Tuning a minibinder against an MD-2-related beetle protein

The target is an MD-2-related lipid-recognition domain-containing protein from Acanthoscelides obtectus: MGPALLTVLSVKQCKKYEEGDFTLKFRYHMYNKTIQLFDANISIPFDIDESLKGSVKCSRLDKKQSVFALEEKDLCHTLPKYVGDFFYDMEKKAKMPVGICPIKRGNYTVENAFIDLEKFKIKMFLEGSFYAKLEFSKGPRTLGCMEYEFKLSPK

The starting design, and our first lead, is a 68-residue minibinder: VNELELEITKKKGKFKLKMKSDDGDEVEVEEDSAEGLVKALAKAFQAFPGIPPVFQLAMYIIVSIFVN

The two are predicted to dock like this:
Amino acid sequence: MGPALLTVLSVKQCKKYEEGDFTLKFRYHMYNKTIQLFDANISIPFDIDESLKGSVKCSRLDKKQSVFALEEKDLCHTLPKYVGDFFYDMEKKAKMPVGICPIKRGNYTVENAFIDLEKFKIKMFLEGSFYAKLEFSKGPRTLGCMEYEFKLSPK
Amino acid sequence: VNELELEITKKKGKFKLKMKSDDGDEVEVEEDSAEGLVKALAKAFQAFPGIPPVFQLAMYIIVSIFVN
């Protein structure tokens, strides 16, 4: 099993970006340890298109040894690589065109979706203390820059 | 916690977090920064044990993209 506890030790916004309103509502039911159903509503404040870039760089806190690095110049086309078939299932449930870029700004609703969290391709099995820097941009414009220190530990 | 409601909003520089469980626990806070929102979210996740780490990670990524 992966780590049971994620603890955020610190967070710092390395660049401020104040454009756009955002709403995310989640309601989910943990029916048992393996069955999770959810409803979601999300308002996406900009198009998710070929100009959306992201960078995630993660290292161990004490030695600053890199443990994960991702840099994508087109997150719209590469999101399924990291999220897997769950991404396409969400598009179907939201009645969106499946696998089509751009994902247009707007309101999206998903009802009675099943989540199997063990099927996500992004899994964290490492234990320890880490630093992560997340940077996102759309074209020449920075959307956000956040630095996290966090700990992954067993139950 | 068998049922969880989570709401995150950003409107004109104001950031709101609401989290409610079937146990009757409820967190509702307003922050003036994305940093403050993330700290409130982290604190709320600690108060509602049993929330999978992958879900928590997804929320931090979403906030870093859309709520920054």
């Amino acid at each position: 099993m992966g780590p049971a506890l994620l603890t955020v030790l610190s967070v710092k916004q390395c660049k401020k970006y104040e454009e756009g309103d955002f709403t995310l509502k989640f309601r989910y039911h943990m029916y048992n340890k393996t069955i999770q159903l959810f409803d979601a509503n999300i308002s996406i404040p900009f198009d998710i298109d070929e100009s959306l870039k992201g960078s995630v760089k993660c290292s161990r806190l004490d030695k600053k040894q890199s443990v994960f690095a991702l840099e994508e110049k087109d997150l719209c086309h590469t999101l399924p690589k990291y999220v897997g078939d769950f991404f396409y299932d969400m598009e179907k449930k939201a009645k969106m065109p499946v696998g089509i870029c751009p994902i247009k700004r707007g309101n999206y609703t998903v009802e009675n979706a099943f989540i199997d969290l063990e099927k996500f391709k992004i899994k964290m099995f490492l234990e320890g203390s880490f630093y992560a820097k997340l940077e996102f941009s759309k074209g020449p414009r920075t959307l956000g820059c956040m630095e996290y220190e966090f700990k992954l530990s067993p139950k | 916690v068998n049922e969880l409601e989570l709401e995150i909003t950003k409107k004109k520089g104001k950031f709101k977090l609401k989290m409610k469980s079937d146990d009757g626990d409820e967190v509702e806070v307003e922050e003036d920064s994305a940093e403050g929102l993330v700290k409130a979210l982290a604190k709320a996740f600690q108060a509602f044990p049993g929330i999978p780490p992958v879900f928590q990670l997804a929320m931090y990524i979403i906030v870093s993209i859309f709520v920054n």

The site has two parts. The binder's first strand pairs, backbone to backbone, with the target strand running from Phe22 to Met30. Its two helices meet a largely hydrophobic surface that includes target Val11, Phe46, Phe136 and Tyr148. All structures here are computer models, and all binding effects are predicted from them rather than measured.

Does E35W with F66I make a better binder? Binder Glu35, in the first helix, touches target Lys12 and hydrogen-bonds to the Gln13 backbone. Binder Phe66, in the second helix, rests against target Phe22, Ile44, Pro45 and Phe46. No, the variant is predicted to be far worse and is dropped. The tryptophan reaches only target Val11 and the isoleucine only Phe22, so losses at either position could be responsible.

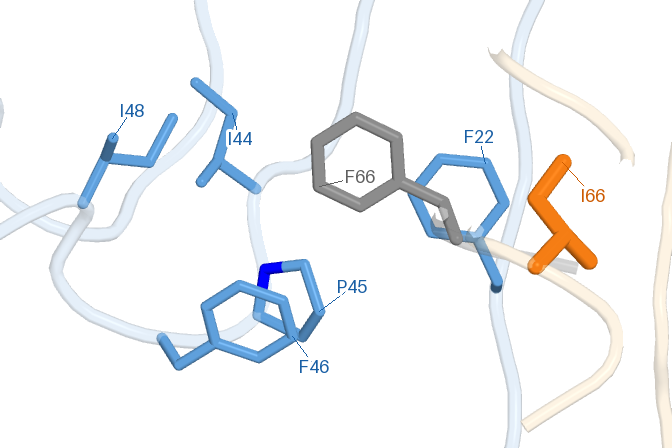
F66I beside target Phe22, Ile44, Pro45 and Phe46, with the old side chain gray, the new one orange and target residues blue. Throughout, dashed lines are the polar contacts of just the one model drawn; a bond that most other predictions lack is treated as absent in the text.

How would V38A with F66E change engagement? Binder Val38, in the first helix, touches target Val11 and Tyr148, while binder Phe66 occupies its hydrophobic patch. Predicted engagement weakens, and the current lead stays. The alanine keeps valine's partners, but the glutamate moves to target Tyr17 and Leu143, plausibly because a charge suits the oily patch poorly.

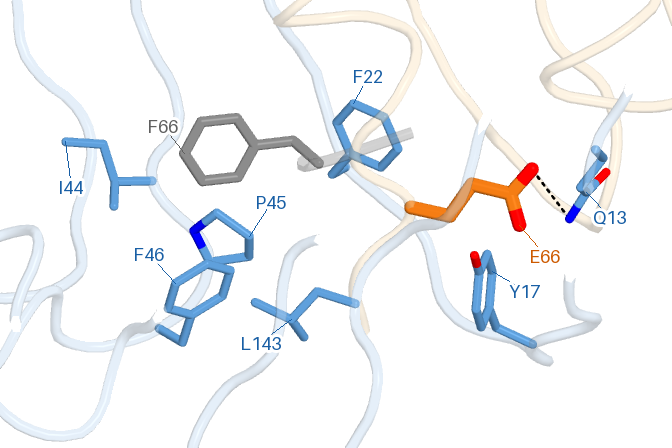
F66E with target Tyr17, Phe22, Phe46 and Leu143.

What should we expect from L57Y, at a second-helix leucine that only grazes target Leu6? Binding is expected to stay about the same, so the substitution is not kept. The tyrosine lies against target Leu6 and hydrogen-bonds to the Ala4 backbone, but these contacts bring no clear benefit.

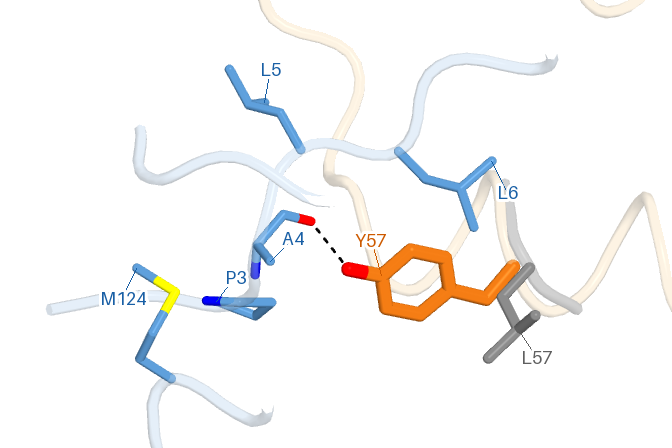
L57Y near target Pro3, Ala4 and Leu6.

Does E5K with F66Y gain or lose affinity? Binder Glu5, on the pairing strand, forms a salt bridge with target Arg27, and binder Phe66 sits against target Phe22 and its neighbors. The variant loses a great deal of predicted affinity and is discarded. Its pose is too uncertain for contacts to be read. Repulsion between lysine and arginine, or a hydroxyl in a hydrophobic patch, might contribute.

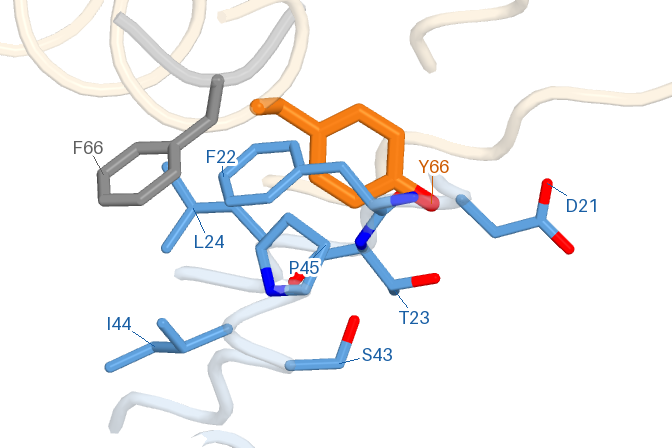
F66Y laid onto the earlier design's pose, near target Phe22, Ile44 and Pro45.

Does Q46L weaken the binder? This first-helix glutamine just brushes target Thr7. No, predicted binding is equivalent, and the current lead stands. Leucine hardly reaches the threonine either, so its hydrophobic surface probably has little to cover.

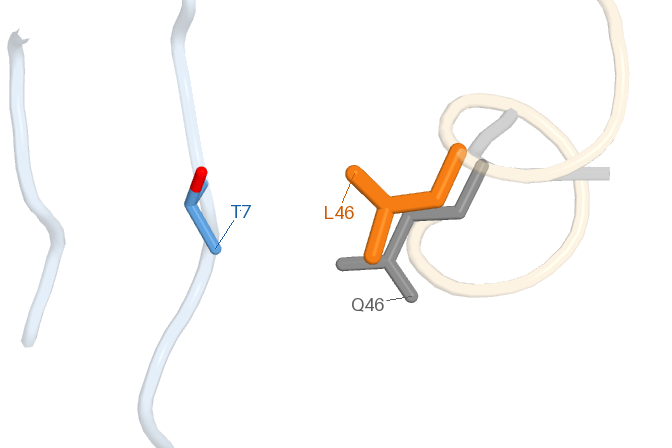
Q46L beside target Thr7.

Is the variant with K10G and V67T the better binder? Binder Lys10 hydrogen-bonds to the backbones of target Glu19 and Phe22, and binder Val67, ending the second helix, touches that same phenylalanine. No, it is predicted to be worse and is set aside. Both positions retain target Phe22, but the Glu19 bond goes, as does some second-helix packing. Glycine may loosen the strand, or threonine may be too polar for its spot.

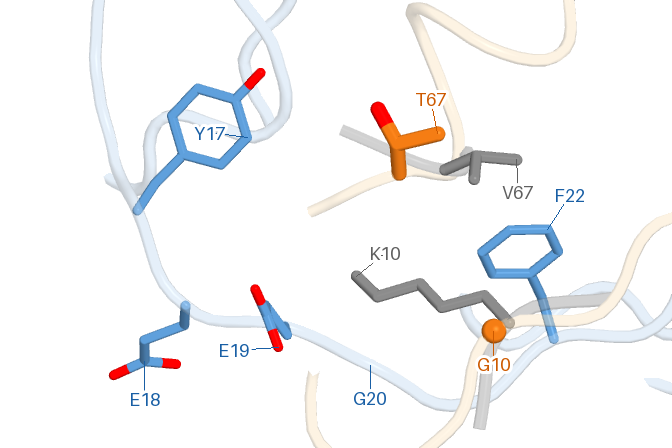
K10G and V67T near target Glu19, Gly20 and Phe22.

What do E3Q and E7Q do to engagement? These strand glutamates lie against target His29 and Lys25, respectively. Modelled engagement is essentially unchanged, and neither substitution is kept. The glutamines touch the same partners, suggesting that these negative charges are dispensable.

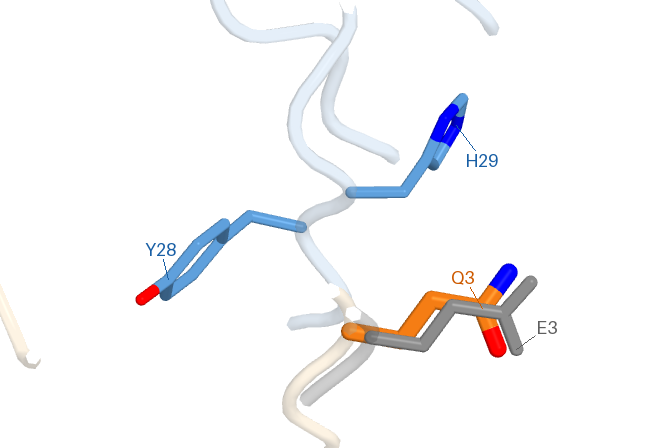
E3Q beside target Tyr28 and His29.

What is the expected effect of E35R with F66H? Binder Glu35 meets target Lys12 and Gln13, and binder Phe66 covers the patch around target Ile44. Binding is expected to diminish greatly, so the current lead stays. The arginine shifts to target Val11, bonding to its backbone, while the histidine merely skims Glu19. Lost hydrophobic packing is a likely cause, though positive charge near target Lys12 could also hurt.

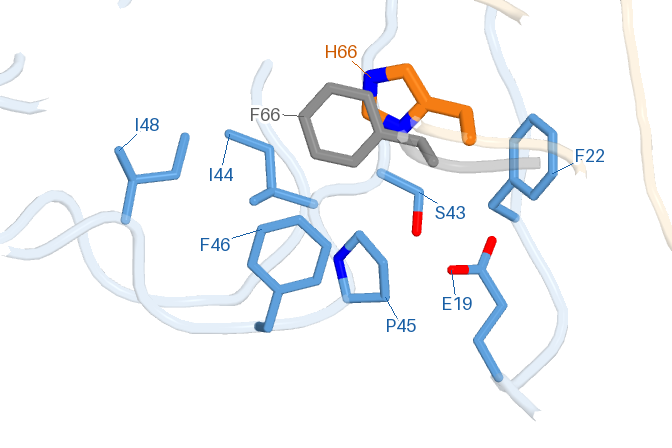
F66H with target Glu19, Phe22, Ile44 and Phe46.

Does E35D alone gain or lose affinity? It shortens the acid that contacts target Lys12 and Gln13. Neither: predicted affinity is conserved, and glutamate stays. Aspartate touches target Val11, Lys12 and Gln13 without the hydrogen bond, so that bond appears not to be essential.

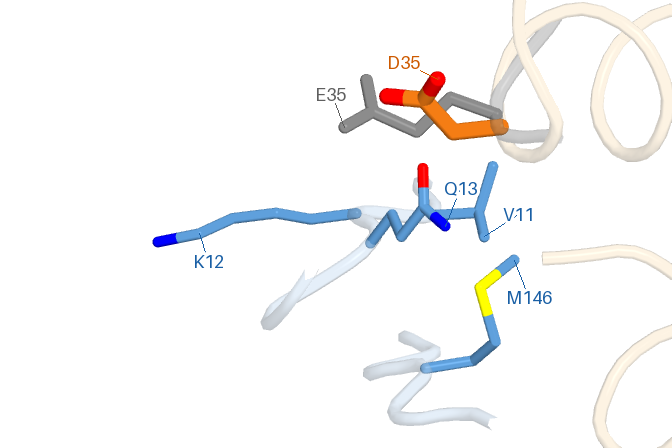
E35D beside target Val11, Lys12 and Gln13.

Does M59F make a weaker binder? Binder Met59, in the second helix, leans on target Leu24. It is in fact predicted to be stronger, and the variant becomes the current lead. Phenylalanine keeps target Leu24 and adds Phe26, while binder Phe55 picks up target Ile115. A broad, rigid ring probably fills this hydrophobic space better than a flexible methionine.

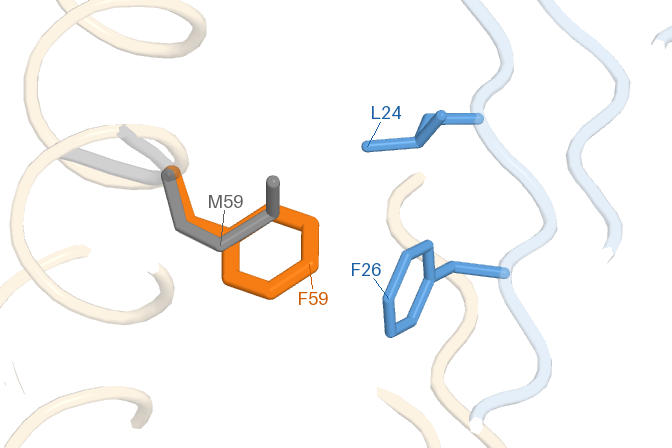
M59F beside target Leu24 and Phe26.

Does adding L4M and E5W give a better binder? Binder Leu4 meets target Tyr28 through both packing and backbone pairing, and binder Glu5 lies along target Arg27. No, the prediction is comparable, and the pair is not kept. Methionine packs against target Phe26 instead, while tryptophan still touches Arg27. The backbone pairing survives, which may explain the tolerance.

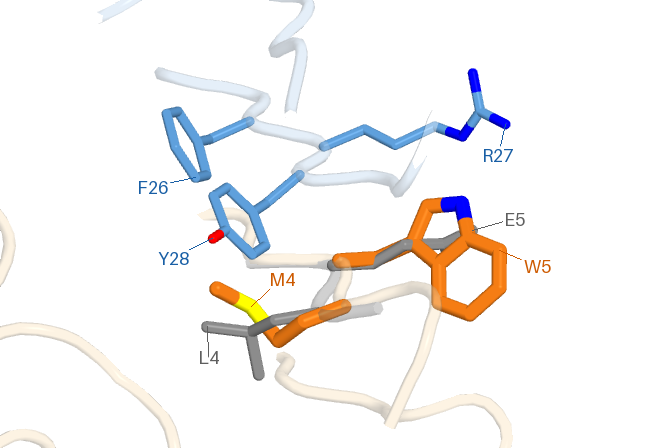
L4M and E5W with target Phe26, Arg27 and Tyr28.

How would S64T alter engagement? Binder Ser64, in the second helix, touches target Leu134, Phe136 and Met146 and hydrogen-bonds to Tyr148. Predicted engagement holds steady, and serine stays. Threonine preserves all these contacts, presumably because it also offers a hydroxyl on a small side chain.

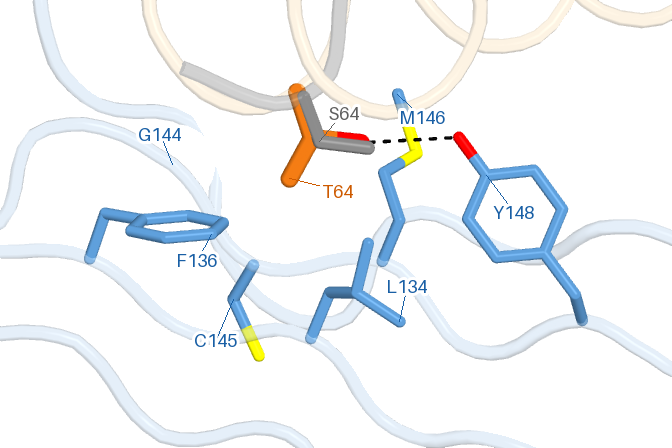
S64T among target Leu134, Phe136, Met146 and Tyr148.

What should L4M with E5Q do to binding? The original residues again face target Tyr28 and Arg27. No appreciable effect is expected, so the current lead is unchanged. Methionine keeps the backbone bond but loses the packing against target Tyr28, and glutamine stays on Arg27. Strand pairing again seems to tolerate side-chain changes.

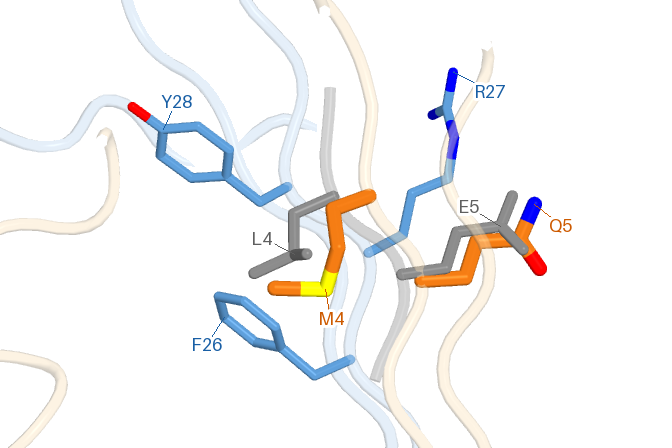
L4M and E5Q with target Phe26, Arg27 and Tyr28.

Does L4F with I65F gain or lose affinity? Binder Leu4 rests on target Tyr28, and binder Ile65, in the second helix, on target Phe136. The variant gains predicted affinity and becomes the current lead. Binder Phe4 now spans target Phe26 and Tyr28, while binder Phe65 reaches target Phe46, Leu52 and Phe136. Both rings plausibly bury more hydrophobic surface, but neither can be credited alone.

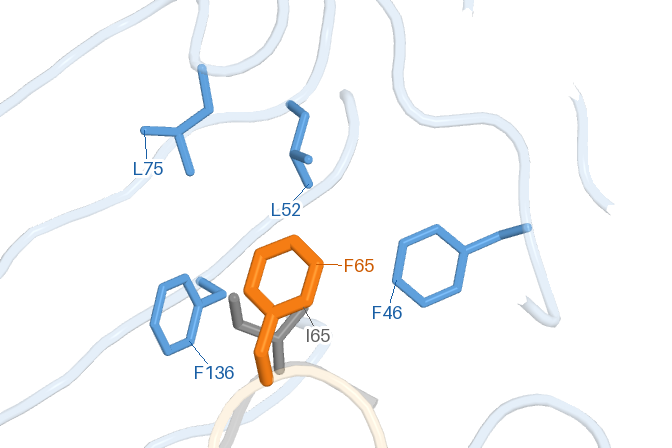
I65F among target Phe46, Leu52, Leu75 and Phe136.

Does I8L weaken binding? Binder Ile8 touches target Phe22 and pairs with the Leu24 backbone. No, it is predicted to be equivalent, and isoleucine stays. Leucine keeps the pairing and moves its packing to target Leu24, apparently an even trade.

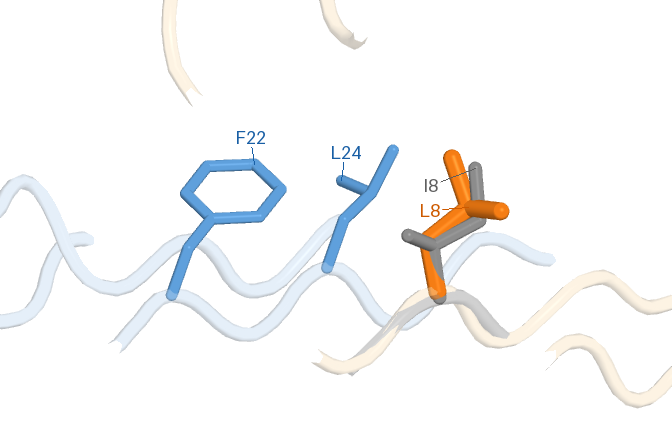
I8L beside target Phe22 and Leu24.

Is V38A with S64T an improvement? In the current lead, binder Val38 touches target Val11, Met146 and Tyr148, while binder Ser64 touches target Met146 and bonds to Tyr148. No, predicted binding is comparable, and neither is kept. Alanine retains only target Val11, while threonine adds Leu134 and Phe136. Since S64T alone also made little difference, valine's extra bulk seems dispensable, which points to F66E as the trouble in the earlier V38A variant.

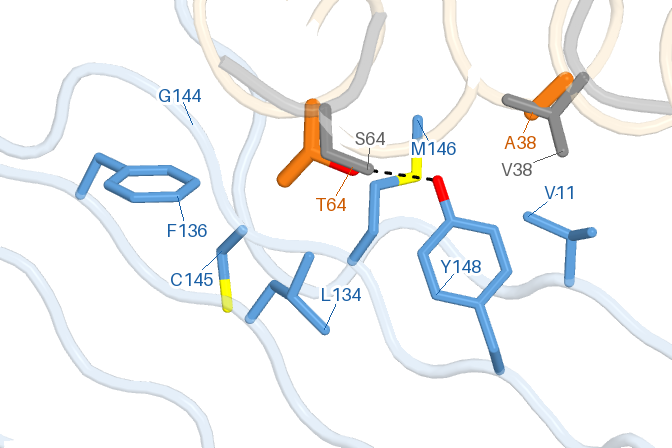
S64T and V38A with target Val11, Phe136, Met146 and Tyr148.

How would F59L with F65I change engagement? Binder Phe59 covers target Leu24 and Phe26, and binder Phe65 meets target Phe46, Leu52 and Phe136. Modelled engagement weakens, so both rings stay. Leucine scarcely reaches target Leu24, and isoleucine holds only Phe136. The smaller side chains probably leave space unfilled, though their shares of the loss cannot be separated.

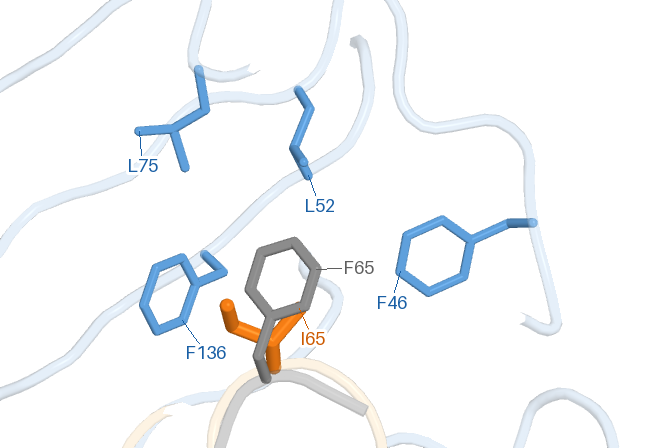
F65I among target Phe46, Leu52, Leu75 and Phe136.

The best design overall carries L4F, M59F and I65F, has a confidently modelled interface, and is predicted to bind better than the start: VNEFELEITKKKGKFKLKMKSDDGDEVEVEEDSAEGLVKALAKAFQAFPGIPPVFQLAFYIIVSFFVN

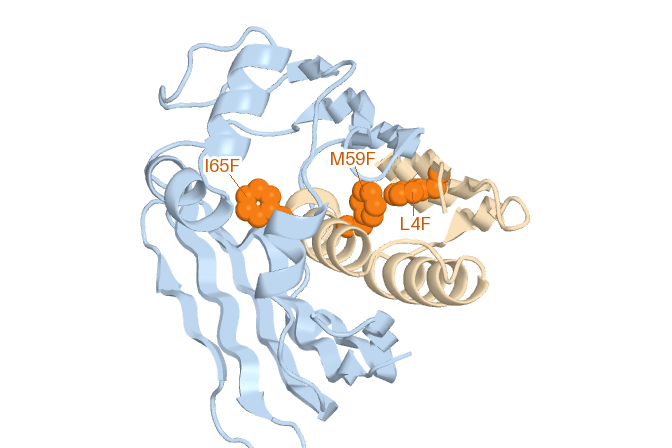
The whole final complex, with the target pale blue, the binder pale orange and the L4F, M59F and I65F side chains as orange spheres.

The predictions favor a binder that pairs a strand with the target's Phe22 to Met30 stretch and covers the adjoining hydrophobic surface with aromatic side chains. Binder Phe59, against target Leu24 and Phe26, has the clearest support, while binder Phe4 and Phe65 are favored as a pair. Binder Phe66 looks worth preserving, since every variant replacing it fares worse, although each carries another substitution. Binder Phe55 and Tyr60 also make broad contacts but are untested.

Elsewhere on the binder, the predictions accept serine or threonine at 64, either acid at 35, and several side-chain changes along the paired strand. They show no reward for extra bulk at 57 or added hydrophobicity at 46. They caution against combining glycine at 10 with threonine at 67, shrinking 59 and 65 together, or putting a smaller, more polar or charged residue at 66.